A nanobody against a phenazine biosynthesis protein from Bifidobacteriaceae

The surface that this nanobody covered on its target, a phenazine biosynthesis protein from Bifidobacteriaceae, was built from helices, strands and loops. One helix offered a tryptophan and a histidine, while another presented a glutamate among proline, methionine and leucine side chains.

The target sequence was: MNASSNTSPSSPSDNKTSFTNPTGDASQAEVNRRTVERFLASGHGDALLHRHELFCTDAISGLWTTDSGAPAYAQGRDNIAKYDVWSSQHFPDWEWFNVHIWTTDDPDWLWAEADGRGTVILPGHDPVHYENHFLYSFEMRDGLIAREREFMNPVIEMKALGLDTPTIDLGDFPQA

The starting nanobody was: EVQLVESGGGLVQAGGSLRLSCVASGITFSRYMQAWYRQPPGNERDWVATIYFSYGSYADSVKGRFTVSRDNAKNTLYLQMNSLEPEDTATYYCWDFMNDIWGQGTLVTVSS

This is the structural model for those sequences.
Amino acid sequence: MNASSNTSPSSPSDNKTSFTNPTGDASQAEVNRRTVERFLASGHGDALLHRHELFCTDAISGLWTTDSGAPAYAQGRDNIAKYDVWSSQHFPDWEWFNVHIWTTDDPDWLWAEADGRGTVILPGHDPVHYENHFLYSFEMRDGLIAREREFMNPVIEMKALGLDTPTIDLGDFPQA
Amino acid sequence: EVQLVESGGGLVQAGGSLRLSCVASGITFSRYMQAWYRQPPGNERDWVATIYFSYGSYADSVKGRFTVSRDNAKNTLYLQMNSLEPEDTATYYCWDFMNDIWGQGTLVTVSS
Repeated sequence: MNASSNTSPSSPSDNKTSFTNPTGDASQAEVNRRTVERFLASGHGDALLHRHELFCTDAISGLWTTDSGAPAYAQGRDNIAKYDVWSSQHFPDWEWFNVHIWTTDDPDWLWAEADGRGTVILPGHDPVHYENHFLYSFEMRDGLIAREREFMNPVIEMKALGLDTPTIDLGDFPQA
Repeated sequence: EVQLVESGGGLVQAGGSLRLSCVASGITFSRYMQAWYRQPPGNERDWVATIYFSYGSYADSVKGRFTVSRDNAKNTLYLQMNSLEPEDTATYYCWDFMNDIWGQGTLVTVSS
């Protein structure tokens, strides 16, 4: 809002946007984007152990790519915190990378694309490297995450966990 | 109180069958992943079977003989063990991946 002359912020629709900011100086969409950015920067360590603070008290967080089609999720911030402790033990160096966050026409609804990598620790097994590709959907409320949905390739995860995997082989696709 | 309680172990003749159960209390089994492990006398704990959602996976030594299943309505994990061999003698443990907890075990003894 730094007009160089007597031009006023009262211009109703400049080239940037005309959206109202109900939460003070930062728009709700910008607040929500920062919350999602912090979620995807909180893959391990102290950041992960505080990640539950980004969620509503009644939030859900979990996996939608299941074999039955029924989601597998933690209900409530306290259960999400228990899951994050669990994650810190089994994926101790997890990180997301190639992160892209997409806003929508609804400021309380965001999507993200990310890759993820880390070491998987299981009882009785040597540590194994694991990578996957992720899509996330975030429904927000009051600047916090009310629902986080994770979509990923479960076959890659099964392989990392040392499980037998189904064969998904559709033959060769055309190459460049 | 959060616990997993295994049952159904006992003494059985080689070639026989047993069905193990693991009942969770104080938590609900997720639909994600649970497993059975076993510890033969004087040996380390070995992986036996995992249920990943509704898909079962098995150690080579038990494939075709053992079947893992879960009944989420009863909060119970099962291991059906057929064609038992003396080498299957062990204490069998239930493990819940999401809560990272173990049961106390149930002893299976297979006599020749």

Numbering ran sequentially along each chain, without an antibody scheme. All structures and effects on binding were computed rather than measured, with a model scoring each interface. Each mutant was made from, and compared with, the best design so far, which I will call the reference.

Let us begin in the binder's CDR3, with F97Y. The phenylalanine lay against target W86, H90 and L122, and its backbone hydrogen-bonded to W86. By the score, the mutant was level with the reference, so it was not kept. Tyrosine made the same contacts, and its hydroxyl apparently added little.

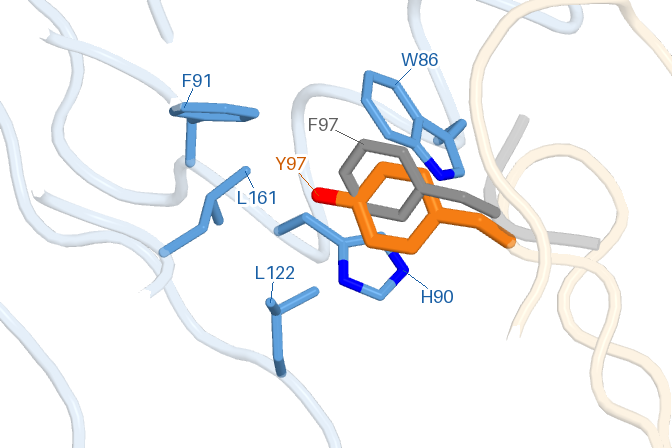
F97Y is shown with the old side chain gray, the new one orange, and target residues including W86, H90 and L122 blue. Each close-up shows one of several predicted models, with close polar atoms joined by dashes; the discussion ignores those that don't recur across predictions.

F97P replaced that same ring, beside target W86, H90 and L122, with proline. The result was comparable by the score, and the reference stood. Proline held on to W86 alone, while binder M33 lost target L161 and binder D100 lost its hydrogen bond to H90. The contacts did not explain why this cost so little.

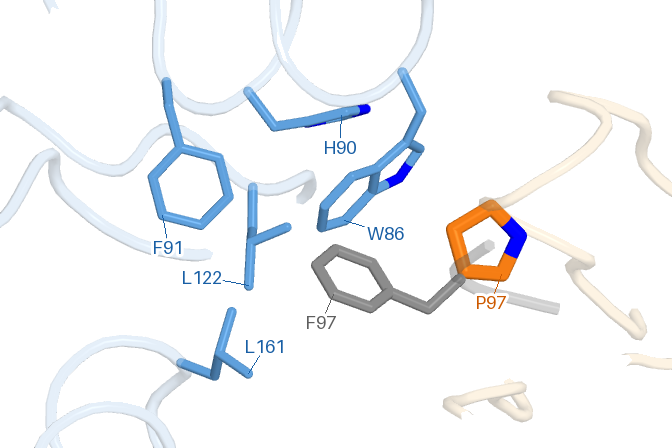
F97P is shown near target W86, H90 and L122.

Next came F53L+S57T+F97Y, combining the tyrosine with two CDR2 edits. Binder F53 had rested on target L63, T66, D67 and A72, while binder S57 touched L163 and D164 and hydrogen-bonded to the latter's backbone. This mutant was inferior by the score and was dropped. The model could not place it reliably. Since F97Y alone was neutral, suspicion fell on the CDR2 edits, though neither was isolated.

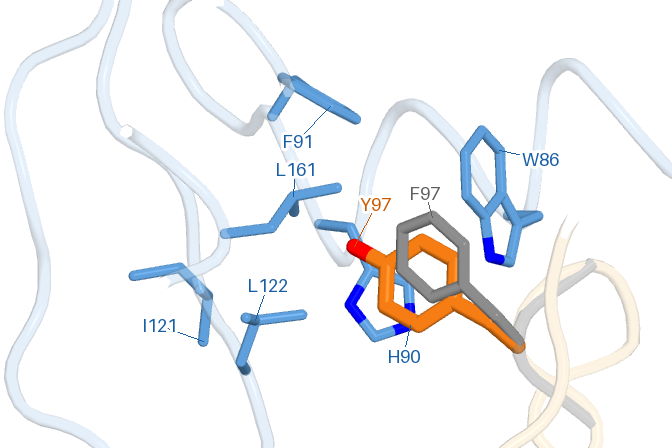
F97Y from F53L+S57T+F97Y is overlaid on the reference pose near target W86, H90 and L122.

In CDR1, F29N replaced a phenylalanine that had no consistent contact with the target. The mutant proved superior by the score and became the reference. Asparagine only grazed target Y73 and A74. A small polar amide may have suited the edge of this strand better than a bulky ring with no steady partner.

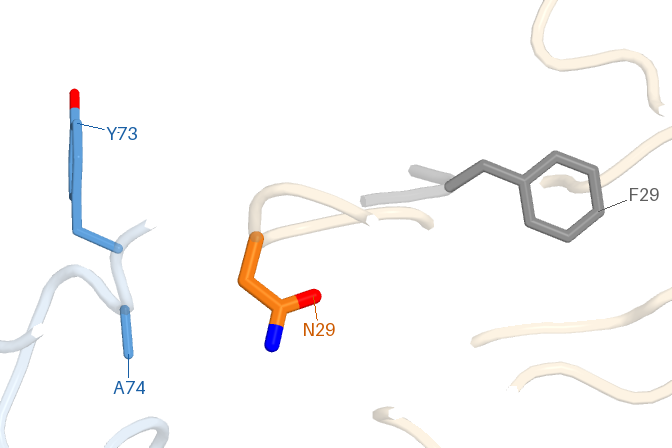
F29N is shown beside target Y73 and A74, with the old binder overlaid on the new pose.

Y55D put a carboxylate in CDR2, where the binder's tyrosine had leaned on target M158. By the score it was far inferior, and tyrosine stayed. No trustworthy pose emerged, so I can only suggest that a short, charged side chain was a poor substitute for a ring against methionine.

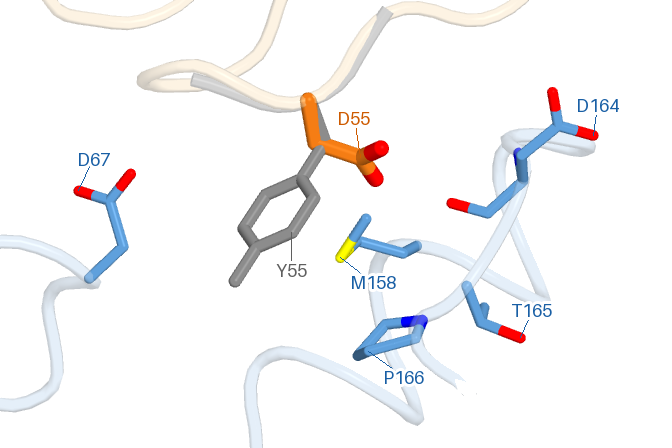
Y55D is overlaid on the reference pose near target M158, D164 and P166.

S30G+F97Y+D100N changed CDR1 and CDR3 together. Binder S30 had touched target A72, binder F97 met W86 and L122, and binder D100 lay against W86 and H90, hydrogen-bonding to the histidine. The combination was superior by the score, and all three edits were carried forward. G30 made a backbone-to-backbone hydrogen bond with target P71, Y97 took over as the hydrogen-bond partner of H90, and N100 stayed against W86. Glycine's flexibility and the exchange of partners at H90 were both plausible contributors, but no single edit could claim the credit.

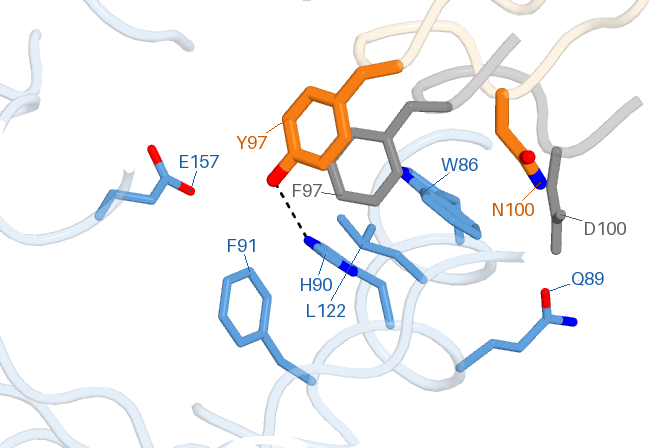
F97Y and D100N are shown with target W86, Q89, H90 and L122.

N99G removed a CDR3 side chain that had no lasting hold on the target. Superior by the score, this mutant became the new reference. Glycine merely brushed target Y83 and W86, so the benefit may have come from giving the loop room or freedom to settle against those rings.

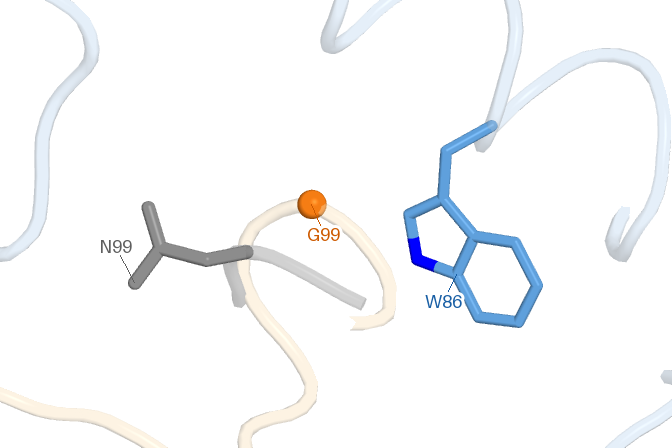
N99G is shown beside target W86.

Back in CDR1, R31P replaced an arginine that only skimmed target T66 and A72. The score was essentially unchanged, and the edit was not adopted. Proline found no stable contact. Binder Y97 gained a hydrogen bond to target Y83, while binder G30 lost its bond to P71, changes that perhaps offset each other.

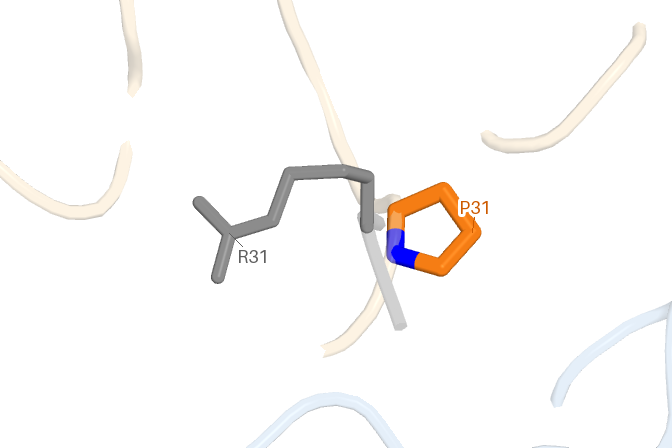
R31P is shown, with no target residue near enough to draw.

T28I+Y52D+N100T reached into all three CDRs. Binder T28 had lightly touched target Y73, and binder N100 rested on W86. Binder Y52 lay among target P154, E157, M158 and L163, with a hydrogen bond to E157. The mutant came out far inferior by the score and was discarded. The nanobody shifted, with I28 spreading over target A72, Y73, A74 and Y83, T100 staying on W86, and D52 retaining only M158. Trading a ring for a negative charge near E157 was a likely cause, although the edits were not separated.

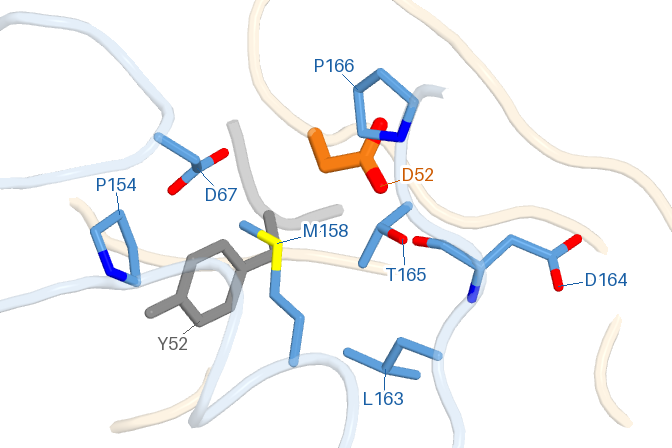
Y52D is shown with target residues including P154, M158 and L163.

With S57G, CDR2 gave up the serine that touched target L163 and hydrogen-bonded to the backbone of D164. The score put this mutant far below the reference, which was retained. Glycine scarcely reached L163, and the D164 bond vanished. Binder N100 gained a hydrogen bond to target Q89, but those to target Y73, P71 and H90 were lost, suggesting that this small serine helped position the whole nanobody.

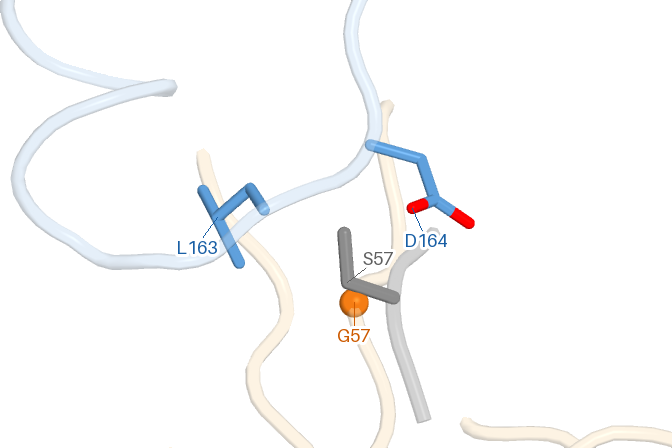
S57G is shown beside target L163 and D164.

Y97M exchanged the CDR3 tyrosine, which contacted target H90 and L122 and hydrogen-bonded to H90 and, through its backbone, W86. Methionine was markedly inferior by the score and was not kept. It contacted W86 and L122 and preserved the backbone bond, but lost H90. Proline had also lost H90, without penalty, in the starting design, so the need for tyrosine probably depended on the edits accumulated since.

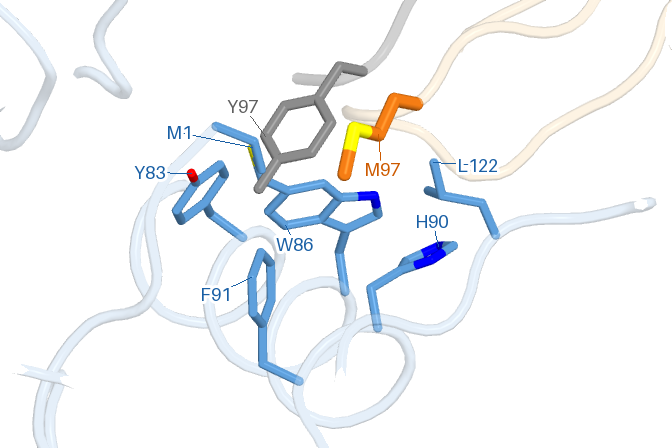
Y97M is shown near target Y83, W86, H90 and L122.

Y52K put lysine in place of the CDR2 ring that hydrogen-bonded to target E157 and lay against P154, M158 and L163. By the score, the mutant was inferior by a wide margin, leaving the reference in place. Lysine formed a salt bridge with E157 and still reached M158 and L163, but lost P154. It seemed that a complementary charge could not replace a broad ring in these largely nonpolar surroundings.

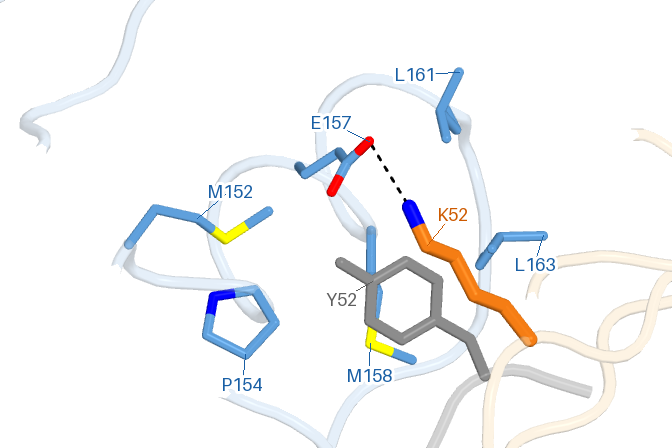
Y52K is shown among target P154, E157, M158 and L163.

G56F added a large ring at a CDR2 position that had only a glancing contact with target D164. It was far inferior by the score, and glycine remained. Phenylalanine made no more of D164, and the pose moved, breaking CDR1 contacts with target Y73, P71 and L63 while creating others. The loop may have needed glycine's small size or backbone freedom.

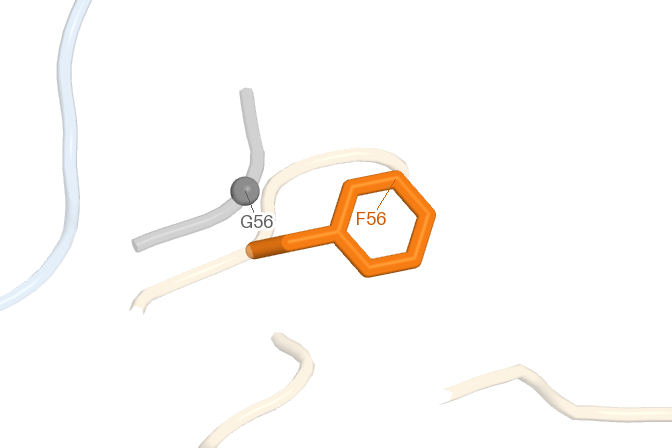
G56F is shown, with no target residue within drawing range.

R31K kept the positive charge of the CDR1 arginine at the fringe of target T66 and A72. This mutant was inferior by the score and was set aside. Lysine made no persistent contact, but neither had the tolerated proline, so the contacts left the difference unexplained.

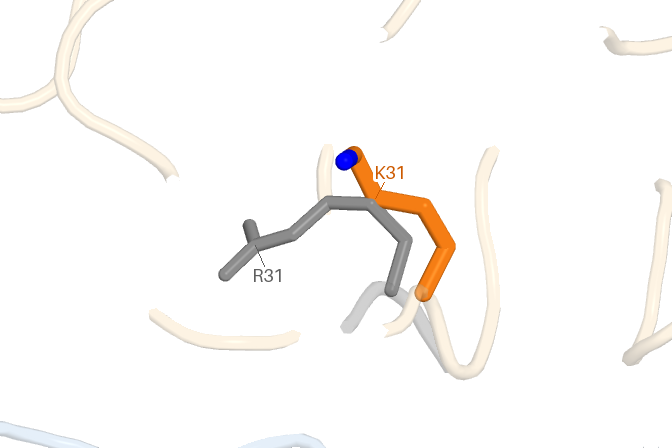
R31K is shown, with no target residue close enough to appear.

In R31P+Y52L+M98L, proline again replaced the arginine near target T66 and A72. Leucines replaced binder Y52, on target P154, E157, M158 and L163, and CDR3's M98, on target A72, Y73 and Y83. The mutant was greatly inferior by the score and went no further. P31 had no regular partner, L52 kept only M158 and L163, and L98 kept only Y83. Because R31P alone was neutral, one or both leucines were probably responsible.

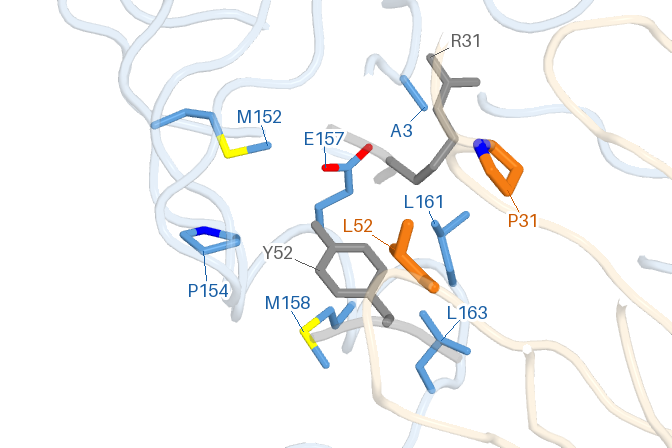
Y52L and R31P are shown with target residues including P154, E157, M158 and L163.

The best design overall was therefore F29N+S30G+F97Y+N99G+D100N. It was far superior to the start by the score, and its interface was predicted with confidence.

Its sequence was: EVQLVESGGGLVQAGGSLRLSCVASGITNGRYMQAWYRQPPGNERDWVATIYFSYGSYADSVKGRFTVSRDNAKNTLYLQMNSLEPEDTATYYCWDYMGNIWGQGTLVTVSS

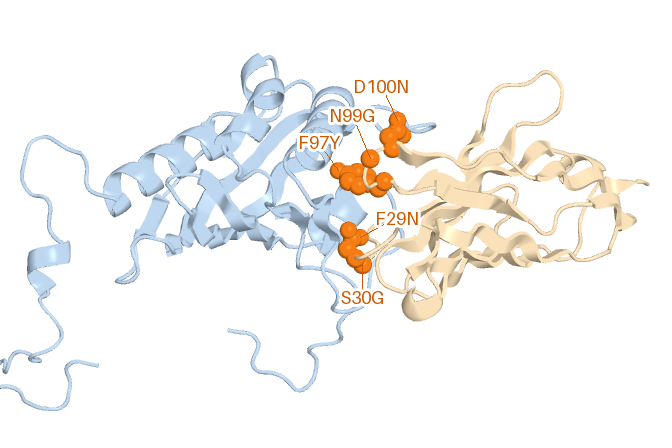
The whole final complex is shown with the target pale blue, the binder pale orange, and side chains that differ from the start as orange spheres.

So what did this target want from a binder? In CDR2, the predictions favored tyrosine at 52, pairing a hydrogen bond to target E157 with a ring against P154, M158 and L163. They also favored tyrosine at 55 over target M158, glycine at 56, and serine at 57 to meet the backbone of D164.

In CDR3, they favored tyrosine at 97 against target H90 and L122, methionine at 98 across A72, Y73 and Y83, glycine at 99, and asparagine at 100 on W86. In CDR1, they favored asparagine at 29 and glycine at 30, hydrogen-bonded to the target backbone at Y73 and P71. The evidence for binder positions 30, 98 and 100 came only from combined edits. Binder Y32 on target E157, and binder Y37, W95 and W102 around target P123, also carried the modelled interface but were never varied.

For predicted binding, the things to avoid were charged replacements for the CDR2 tyrosines, bulk at 56, loss of the serine at 57, lysine at 31 and, with the other edits in place, methionine at 97.